# A minibinder against a Chitinophaga pectate lyase

The starting design is a 63-residue minibinder that lies along strands and loops near the N-terminus of pectate lyase from Chitinophaga sp. CF418. All structures and binding outcomes here are computer predictions, not measurements.

Target: MGDGSQAEDQKPIFRLENGAVLKNVKIGAPGCDGVHVYGNATLENVQWPDVGEDAMTLKSKGTVTLTNCVAQKAYDKILQINADGTIILNNFKATTFGKVLRTNGSGQYAVTVTINGGTFSGGTNIVCTESVNLRVRYRNITTSSVTKLWEVPNSSQVSTY

Starting design: MKLFLNFDGVILDGDEAVIEVSSKKKAEIEVIPHPDYDLVKVEKKFIDGIYHYNFHLKRKEKQ

A model of the two together, with the target as the first chain:
């Protein structure tokens, strides 16, 4: 969606609301905002072979779990966070990206980011935030050619588990 | 709850595809069709408190 002719009202390819589960899709429409999530959602085996702008945006407070998802070629960011929430990445693969997860502007969103396995290659940041209320915990990740894994206000916001 | 599914934004190959969405809540669903596939069936199942929606797509025949 988002046909390239009317940018003012661009719609997501998928709008998921509280509790929705999306499985086994490959998303590639240029000019769209990818997936918008309101509340809780689960994305399982969702692939964005050419993200462009945003693969997914959290629009209202909730928990989003992404399992076995793949995102490639994100000029800026893959996951845009516009609300408080919990983001869980299980076996997430990102290649050729700006940021995997970015909070909106200078917002002080309370966000918990759990990364349980993943491969991150060719990017600037895995997490980039100005929020002091965001926490990252991670384990079992492989990185290559990522300029700075965690661009956060205080290094104490990031831990292994 | 509301689901918006723009299948025009989904990359498909092959003659048939199934897109799966589920939710604990019954959904109001809006679909924008894929230009090269017909939506030929929507299966709706309620199993263990979960609403399952399976959208069956079949590649359009050439005219």
């Amino acid at each position: 969606m988002g046909d390239g002719s009317q940018a003012e009202d661009q719609k997501p390819i998928f709008r998921l609301e509280n509790g929705a589960v999306l499985k086994n899709v490959k998303i590639g429409a240029p000019g769209c905002d990818g997936v918008h999530v309101y509340g809780n959602a689960t994305l399982e085996n969702v692939q964005w072979p050419d993200v462009g702008e945003d693969a997914m945006t959290l629009k209202s407070k909730g928990t989003v779990t992404l399992t076995n998802c793949v995102a490639q070629k994100a000029y800026d960011k893959i996951l845009q966070i516009n609300a408080d929430g919990t983001i869980i990445l299980n076996n997430f693969k990102a290649t050729t990206f700006g940021k995997v997860l970015r909070t909106n502007g200078s917002g002080q969103y309370a966000v918990t980011v759990t990364i349980n396995g993943g491969t991150f290659s060719g990017g600037t940041n895995i997490v980039c935030t100005e929020s002091v209320n965001l926490r990252v915990r991670y384990r079992n990740i492989t990185t290559s050619s990522v300029t700075k894994l965690w661009e956060v206000p205080n290094s104490s916001q990031v831990s292994t588990y | 709850m509301k689901l918006f599914l723009n299948f025009d934004g989904v990359i498909l190959d092959g003659d048939e595809a199934v897109i799966e969405v589920s939710s604990k809540k019954k959904a109001e669903i809006e679909v924008i069709p894929h230009p090269d596939y017909d939506l030929v069936k929507v299966e709706k199942k309620f199993i263990d408190g979960i609403y399952h929606y399976n959208f069956h797509l079949k590649r359009k025949e050439k005219q």

The binder's first strand forms backbone hydrogen bonds with target Ile13 and Arg15, the following loop with Lys26 and Gly28, and the second strand with Val21 and Lys23. Several nonpolar binder side chains gather around target Phe14. Each mutant is compared with the parent sequence, the best design up to that point.

## 1. Val10Asp/Ser22Phe

Val10Asp/Ser22Phe scores below the starting design, and no reliable pose emerges. Binder Val10 rests on target Phe14, while binder Ser22 shares a backbone hydrogen bond with target Val21. A charge beside the aromatic ring may be costly, as may the added bulk at position 22.

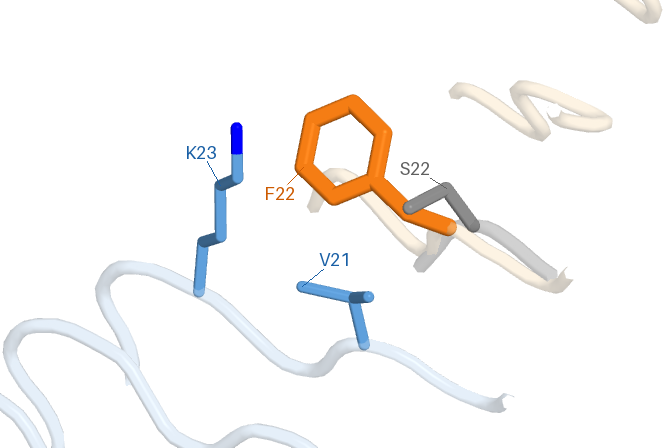
Ser22Phe is overlaid on the parent pose near target Val21 and Lys23, with the old side chain gray, the new one orange and target residues blue. The close-ups each come from a single predicted structure, whose polar contacts are dashed; only those that persist from model to model count as bonds in the text.

## 2. Leu3Trp/Asn6Phe/Gly9Met

Leu3Trp/Asn6Phe/Gly9Met is inferior by the score and cannot be placed with confidence. In the parent, Leu3 touches target Leu16, and Asn6 and Gly9 pair through their backbones with target Ile13 and Gly28. All three side chains grow, possibly crowding this close pairing.

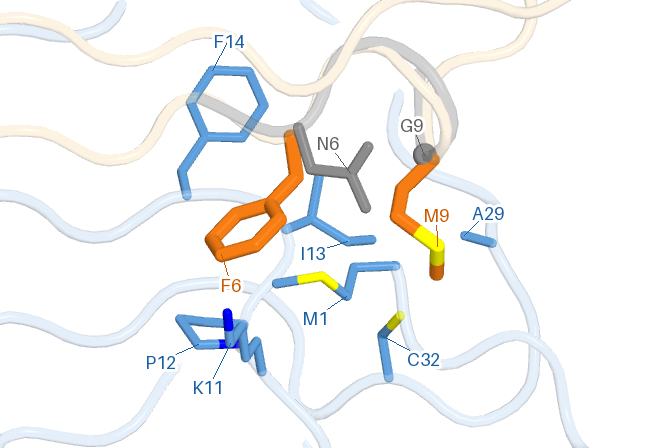
Gly9Met and Asn6Phe are overlaid on the parent pose near target Ile13, Phe14 and Ala29.

## 3. Phe4Leu/Ile11Lys/Glu43Asp

Phe4Leu/Ile11Lys/Glu43Asp scores below the parent sequence, with an uncertain pose. Binder Phe4 lies against target Lys11, Pro12 and Arg15, and binder Ile11 against Lys26, Ile27, Gly28 and Pro49; Glu43 has no regular partner. Lysine at 11 brings a like charge toward target Lys26, a plausible but unisolated cause.

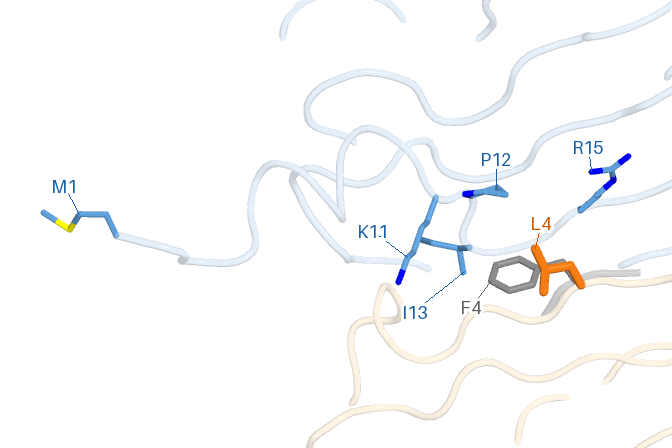
Phe4Leu is shown beside target Lys11, Pro12 and Arg15.

## 4. Lys2Arg/Phe7Leu/Val21Ile

Lys2Arg/Phe7Leu/Val21Ile is superior by the score and becomes the parent sequence. Binder Arg2 adds a salt bridge to target Glu17, though it sits near the positive target Arg15. Binder Leu7 gives up the contact with target Phe14, while binder Ile21 settles against Phe14 and Leu22, where valine only grazed the target. Either new interaction could account for the gain.

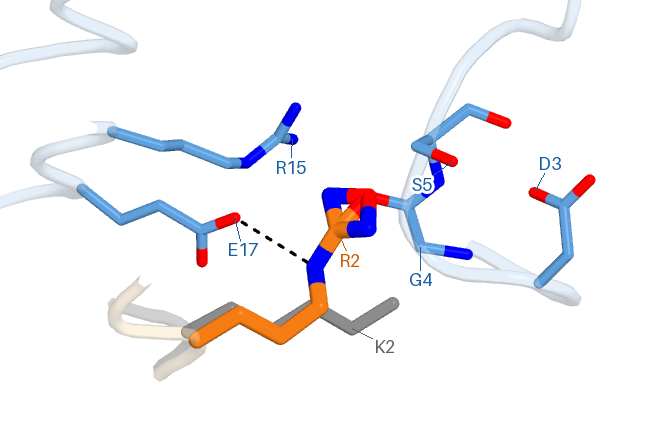
Lys2Arg is shown with target Arg15 and Glu17.

## 5. Val10Ile

Val10Ile scores far below the parent, and the pose becomes unreliable. Isoleucine keeps valine's branching and nonpolar character and adds just one carbon, which suggests there is little spare room against target Phe14.

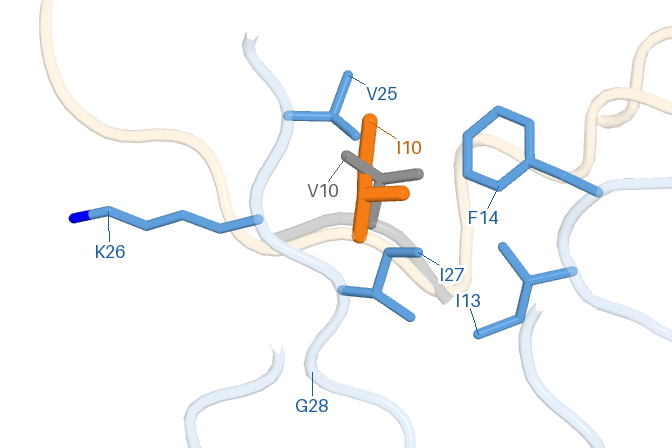
Val10Ile is shown among target Phe14, Val25 and Ile27.

## 6. Ile11Ser

Ile11Ser is greatly inferior by the score, leaving no dependable pose. Serine is probably too small and polar to replace isoleucine's packing against target Lys26, Ile27, Gly28 and Pro49.

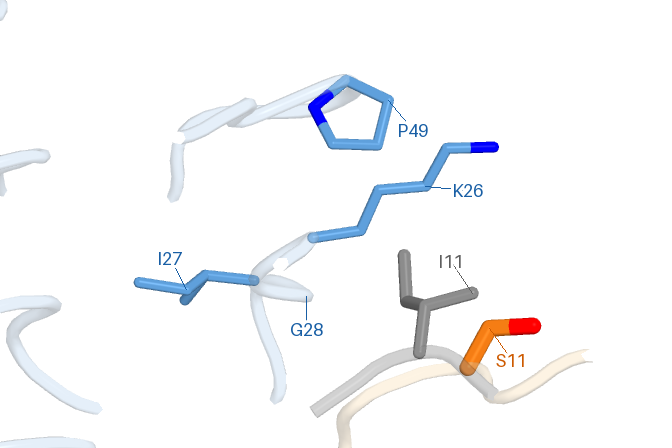
Ile11Ser is overlaid on the parent pose beside target Lys26, Ile27, Gly28 and Pro49.

## 7. Leu3Gln

With Leu3Gln, the design scores far below the parent and has no trustworthy placement. Binder Leu3 only brushes target Arg15 and Leu16 here, so lost contact hardly explains the size of the drop. A polar amide may be unwelcome beside Leu16, or may unsettle the binder's strand.

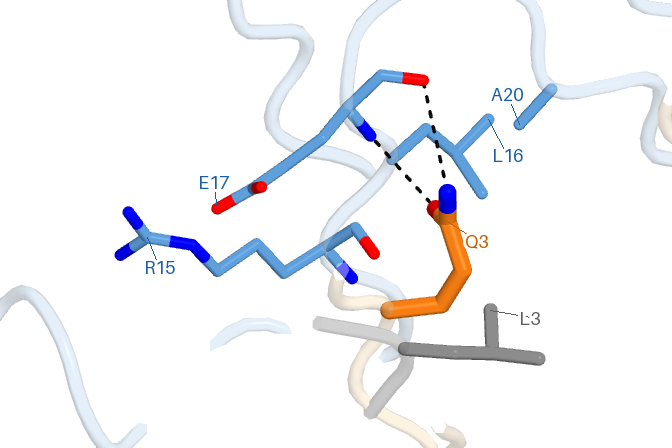
Leu3Gln is shown near target Arg15, Leu16 and Ala20.

## 8. Arg2Tyr/Leu5Trp

Arg2Tyr/Leu5Trp is markedly inferior by the score, and its position on the target is unresolved. Tyrosine cannot make binder Arg2's salt bridge with target Glu17, and tryptophan may be too large for Leu5's place against target Phe14. The two effects cannot be separated.

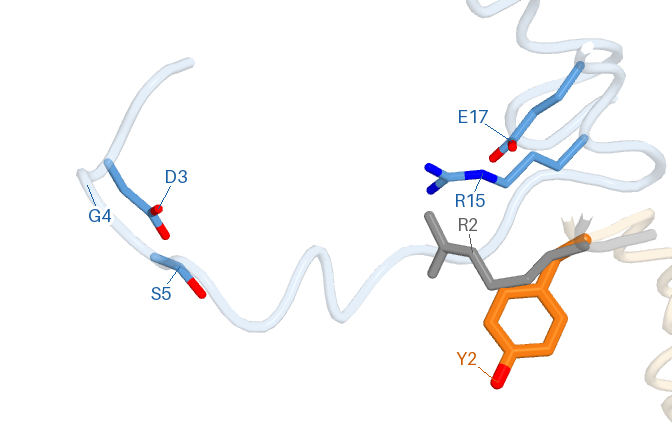
Arg2Tyr is shown near target Arg15 and Glu17.

## 9. Ile11Tyr

Ile11Tyr scores far below the parent, without a credible pose. Tyrosine offers plenty of surface, but its rigid ring likely fits poorly where isoleucine nestles between target Lys26 and Pro49.

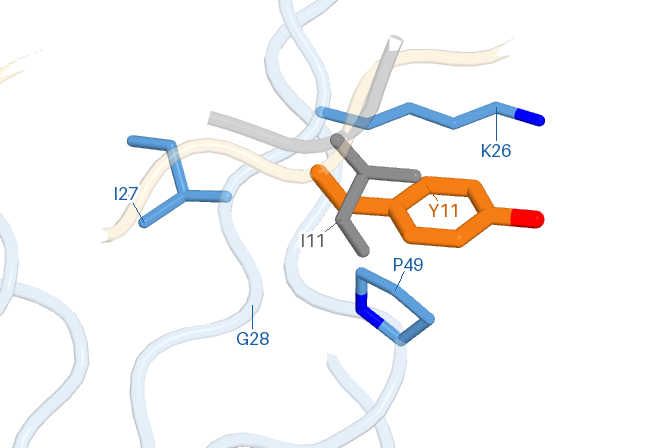
Ile11Tyr is shown with target Lys26, Ile27, Gly28 and Pro49.

## 10. Ile11His

By the score, Ile11His is far inferior, and the pose is again uncertain. Histidine is smaller than tyrosine but still flat and polar, so this patch around target Ile27 appears to need more than a reduction in ring size.

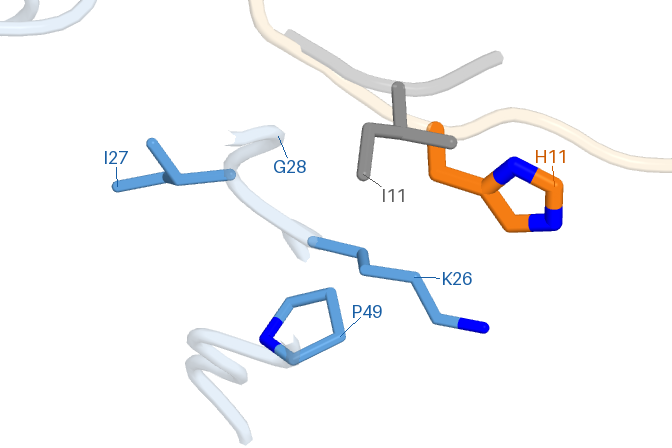
Ile11His is shown against target Lys26, Ile27, Gly28 and Pro49.

## 11. Phe4Ile/Ile19Leu

Phe4Ile/Ile19Leu scores far below the parent and yields no firm pose. Binder Phe4 covers target Pro12 and Arg15, and binder Ile19 meets target Phe14. Both positions stay nonpolar, which points to shape: branching next to the backbone is added at 4 and removed at 19. Either could be responsible.

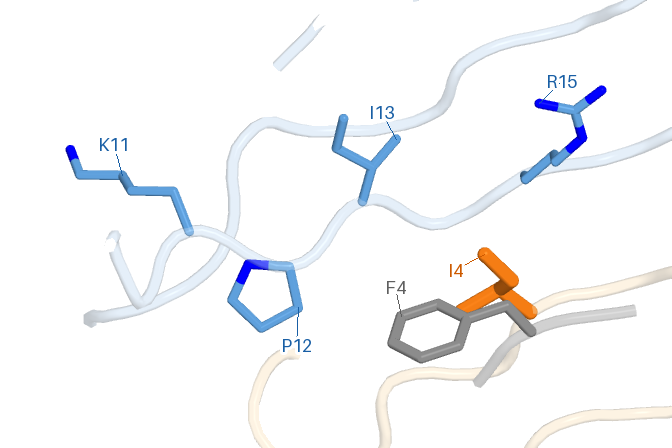
Phe4Ile is shown beside target Pro12 and Arg15.

## 12. Leu5His/Lys25Ala/Glu30Asp

Leu5His/Lys25Ala/Glu30Asp is far inferior by the score, with no reliable placement. Binder Lys25 only skims target Asn18, and binder Glu30 makes no lasting contact. Suspicion therefore falls on position 5, where a polar ring replaces the leucine against target Phe14, though that change is not tested alone.

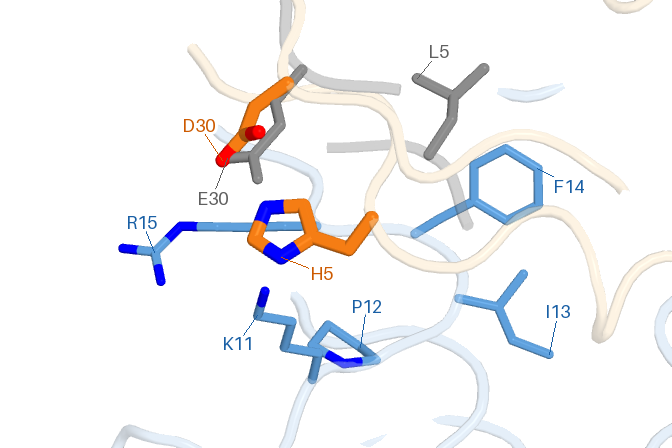
Leu5His and Glu30Asp are shown with target Ile13, Phe14 and Arg15.

## 13. Met1Leu/Val10Met

Met1Leu/Val10Met scores far below the parent, and the model cannot settle on a pose. Binder Met1 lies on target Glu17 and Ala20, and Val10 on Phe14. A longer side chain at 10 would fit the crowding suggested by Val10Ile, but Met1Leu may contribute.

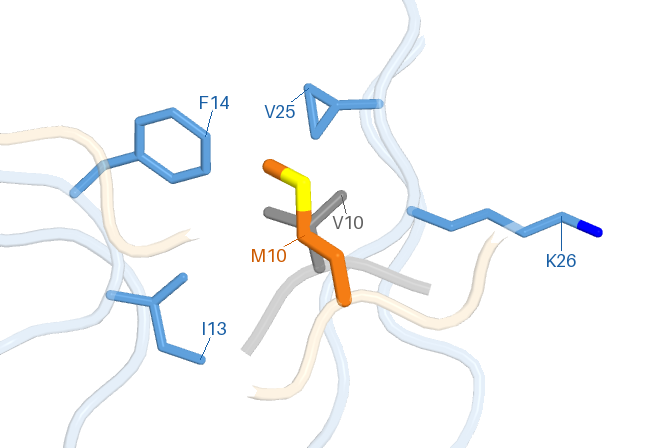
Val10Met is overlaid on the parent pose near target Phe14, Val25 and Lys26.

## 14. Pro35Lys

Pro35Lys scores above the parent and is carried forward. Neither residue at this binder loop position makes steady contact with the target, so the contacts do not explain the gain.

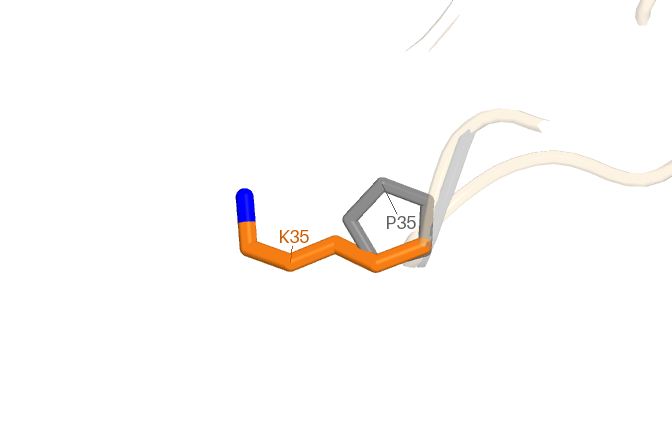
Pro35Lys is shown with no target residue close enough to draw.

## 15. Ile11Gln

Ile11Gln is greatly inferior by the score. Glutamine keeps the backbone hydrogen bond and packing with target Lys26 but loses Ile27, Gly28 and Pro49. Binder Asp13 gains a salt bridge to Lys26, which apparently cannot make up for the missing nonpolar contacts.

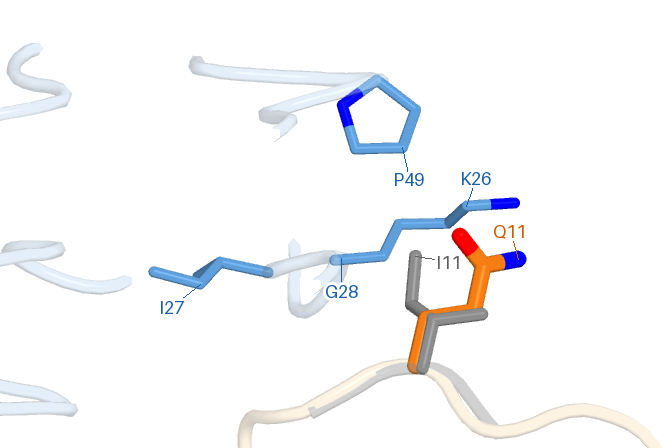
Ile11Gln is shown with target Lys26, Ile27, Gly28 and Pro49.

## 16. Arg2Asn/Leu3Met

Arg2Asn/Leu3Met is superior by the score, and both substitutions are kept. Binder Asn2 retains a backbone hydrogen bond to target Glu17 and removes the like charge near target Arg15; Arg2's salt bridge is already absent in this parent. Binder Met3 extends leucine's contact with target Leu16 to Glu17 and Ala20. Charge relief and wider packing may both help.

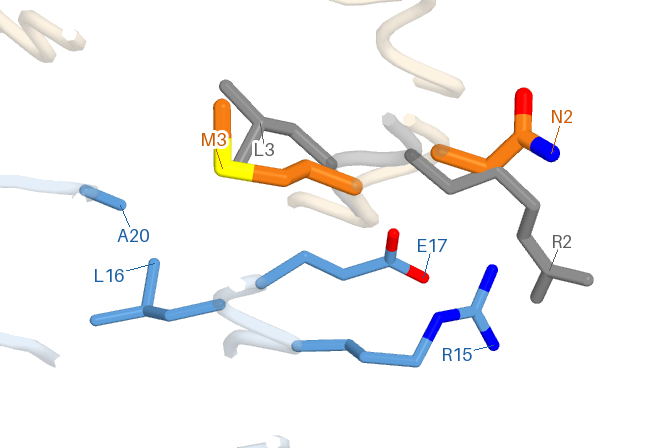
Leu3Met and Arg2Asn are shown along target Arg15, Leu16, Glu17 and Ala20.

## 17. Phe4Leu

Phe4Leu scores above the parent and replaces it. Leucine keeps the packing on target Lys11, Pro12 and Arg15 and the backbone bond with Arg15, while binder Met1 now reaches Arg15 too. The smaller side chain may let the N-terminus settle closer. This suggests that mutant 3 suffered from its other substitutions, though its parent differed.

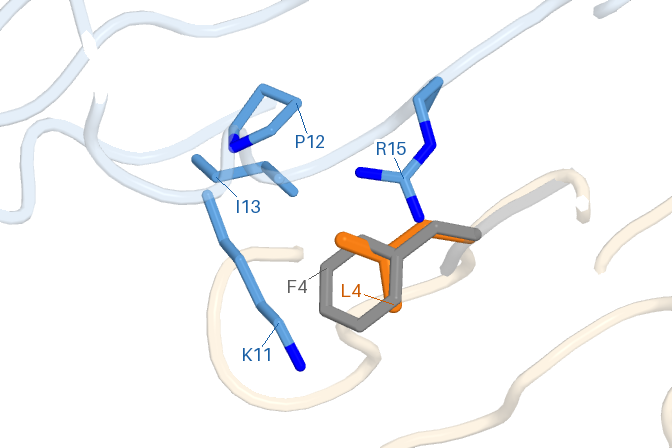
Phe4Leu is shown against target Lys11, Pro12 and Arg15.

## 18. Ile11Val/Ser22Trp

Ile11Val/Ser22Trp scores far below the parent, with no convincing pose. Valine may underfill the space by target Ile27 and Pro49, and tryptophan may obstruct binder residue 22's backbone pairing with target Val21. Neither is tested alone.

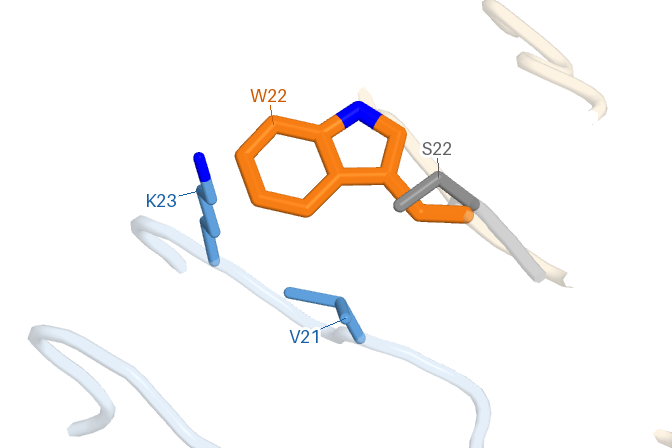
Ser22Trp is overlaid on the parent pose near target Val21 and Lys23.

## 19. Leu5Met/Lys25Leu

Leu5Met/Lys25Leu is superior by the score and is adopted. Binder Met5 stays against target Phe14, while Leu25 touches target Asn18 more lightly than lysine did. Flexible methionine may fit the ring better, but the contacts show no clear cause for the gain.

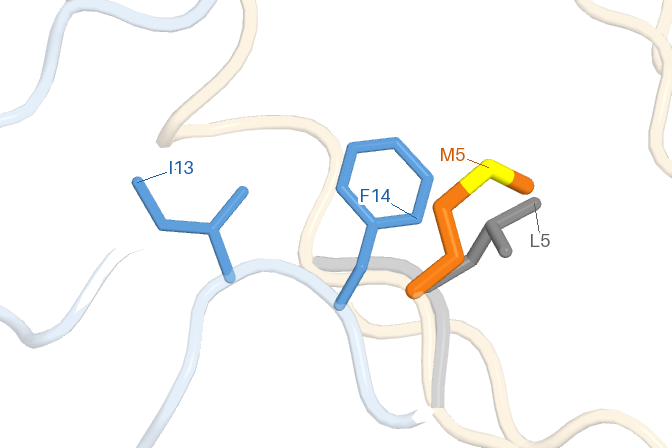
Leu5Met is shown beside target Ile13 and Phe14.

## What the target wants

Mutant 19 is the best design overall, scoring far above the start with a confidently predicted interface. It carries Lys2Asn/Leu3Met/Phe4Leu/Leu5Met/Phe7Leu/Val21Ile/Lys25Leu/Pro35Lys.

Final design: MNMLMNLDGVILDGDEAVIEISSKLKAEIEVIPHKDYDLVKVEKKFIDGIYHYNFHLKRKEKQ

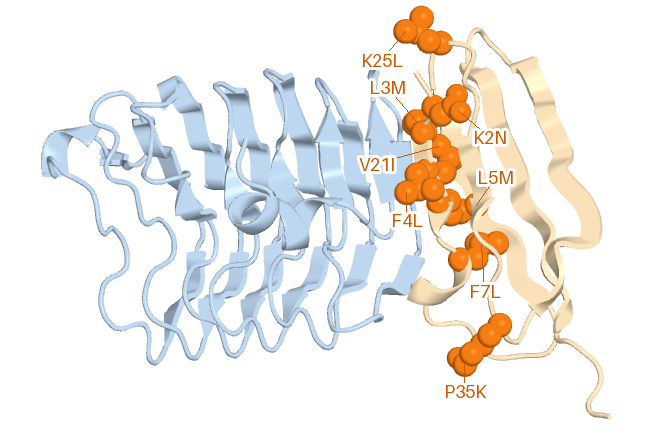
The final complex shows the target in pale blue, the binder in pale orange and side chains changed from the start as orange spheres.

The predictions favor backbone pairing supported by closely fitted nonpolar side chains. Binder residues 4, 6, 9, 11 and 22 hydrogen-bond to the backbone of target Arg15, Ile13, Gly28, Lys26 and Val21, respectively. Binder Met5, Val10 and Ile21 surround target Phe14, and Ile19 meets Val25. Val10 and Ile11 are best left alone: one extra carbon at 10 is heavily penalized, and no replacement tried at 11 matches isoleucine.

Along target Arg15 to Ala20, the predictions favor methionine at binder position 3 and leucine at 4, with neutral asparagine at 2 accepted. They argue against polar side chains at 3 and 11 and rings at 11. Rings at 3, 5, 6 and 22 also look risky, though they appear only in combined mutants.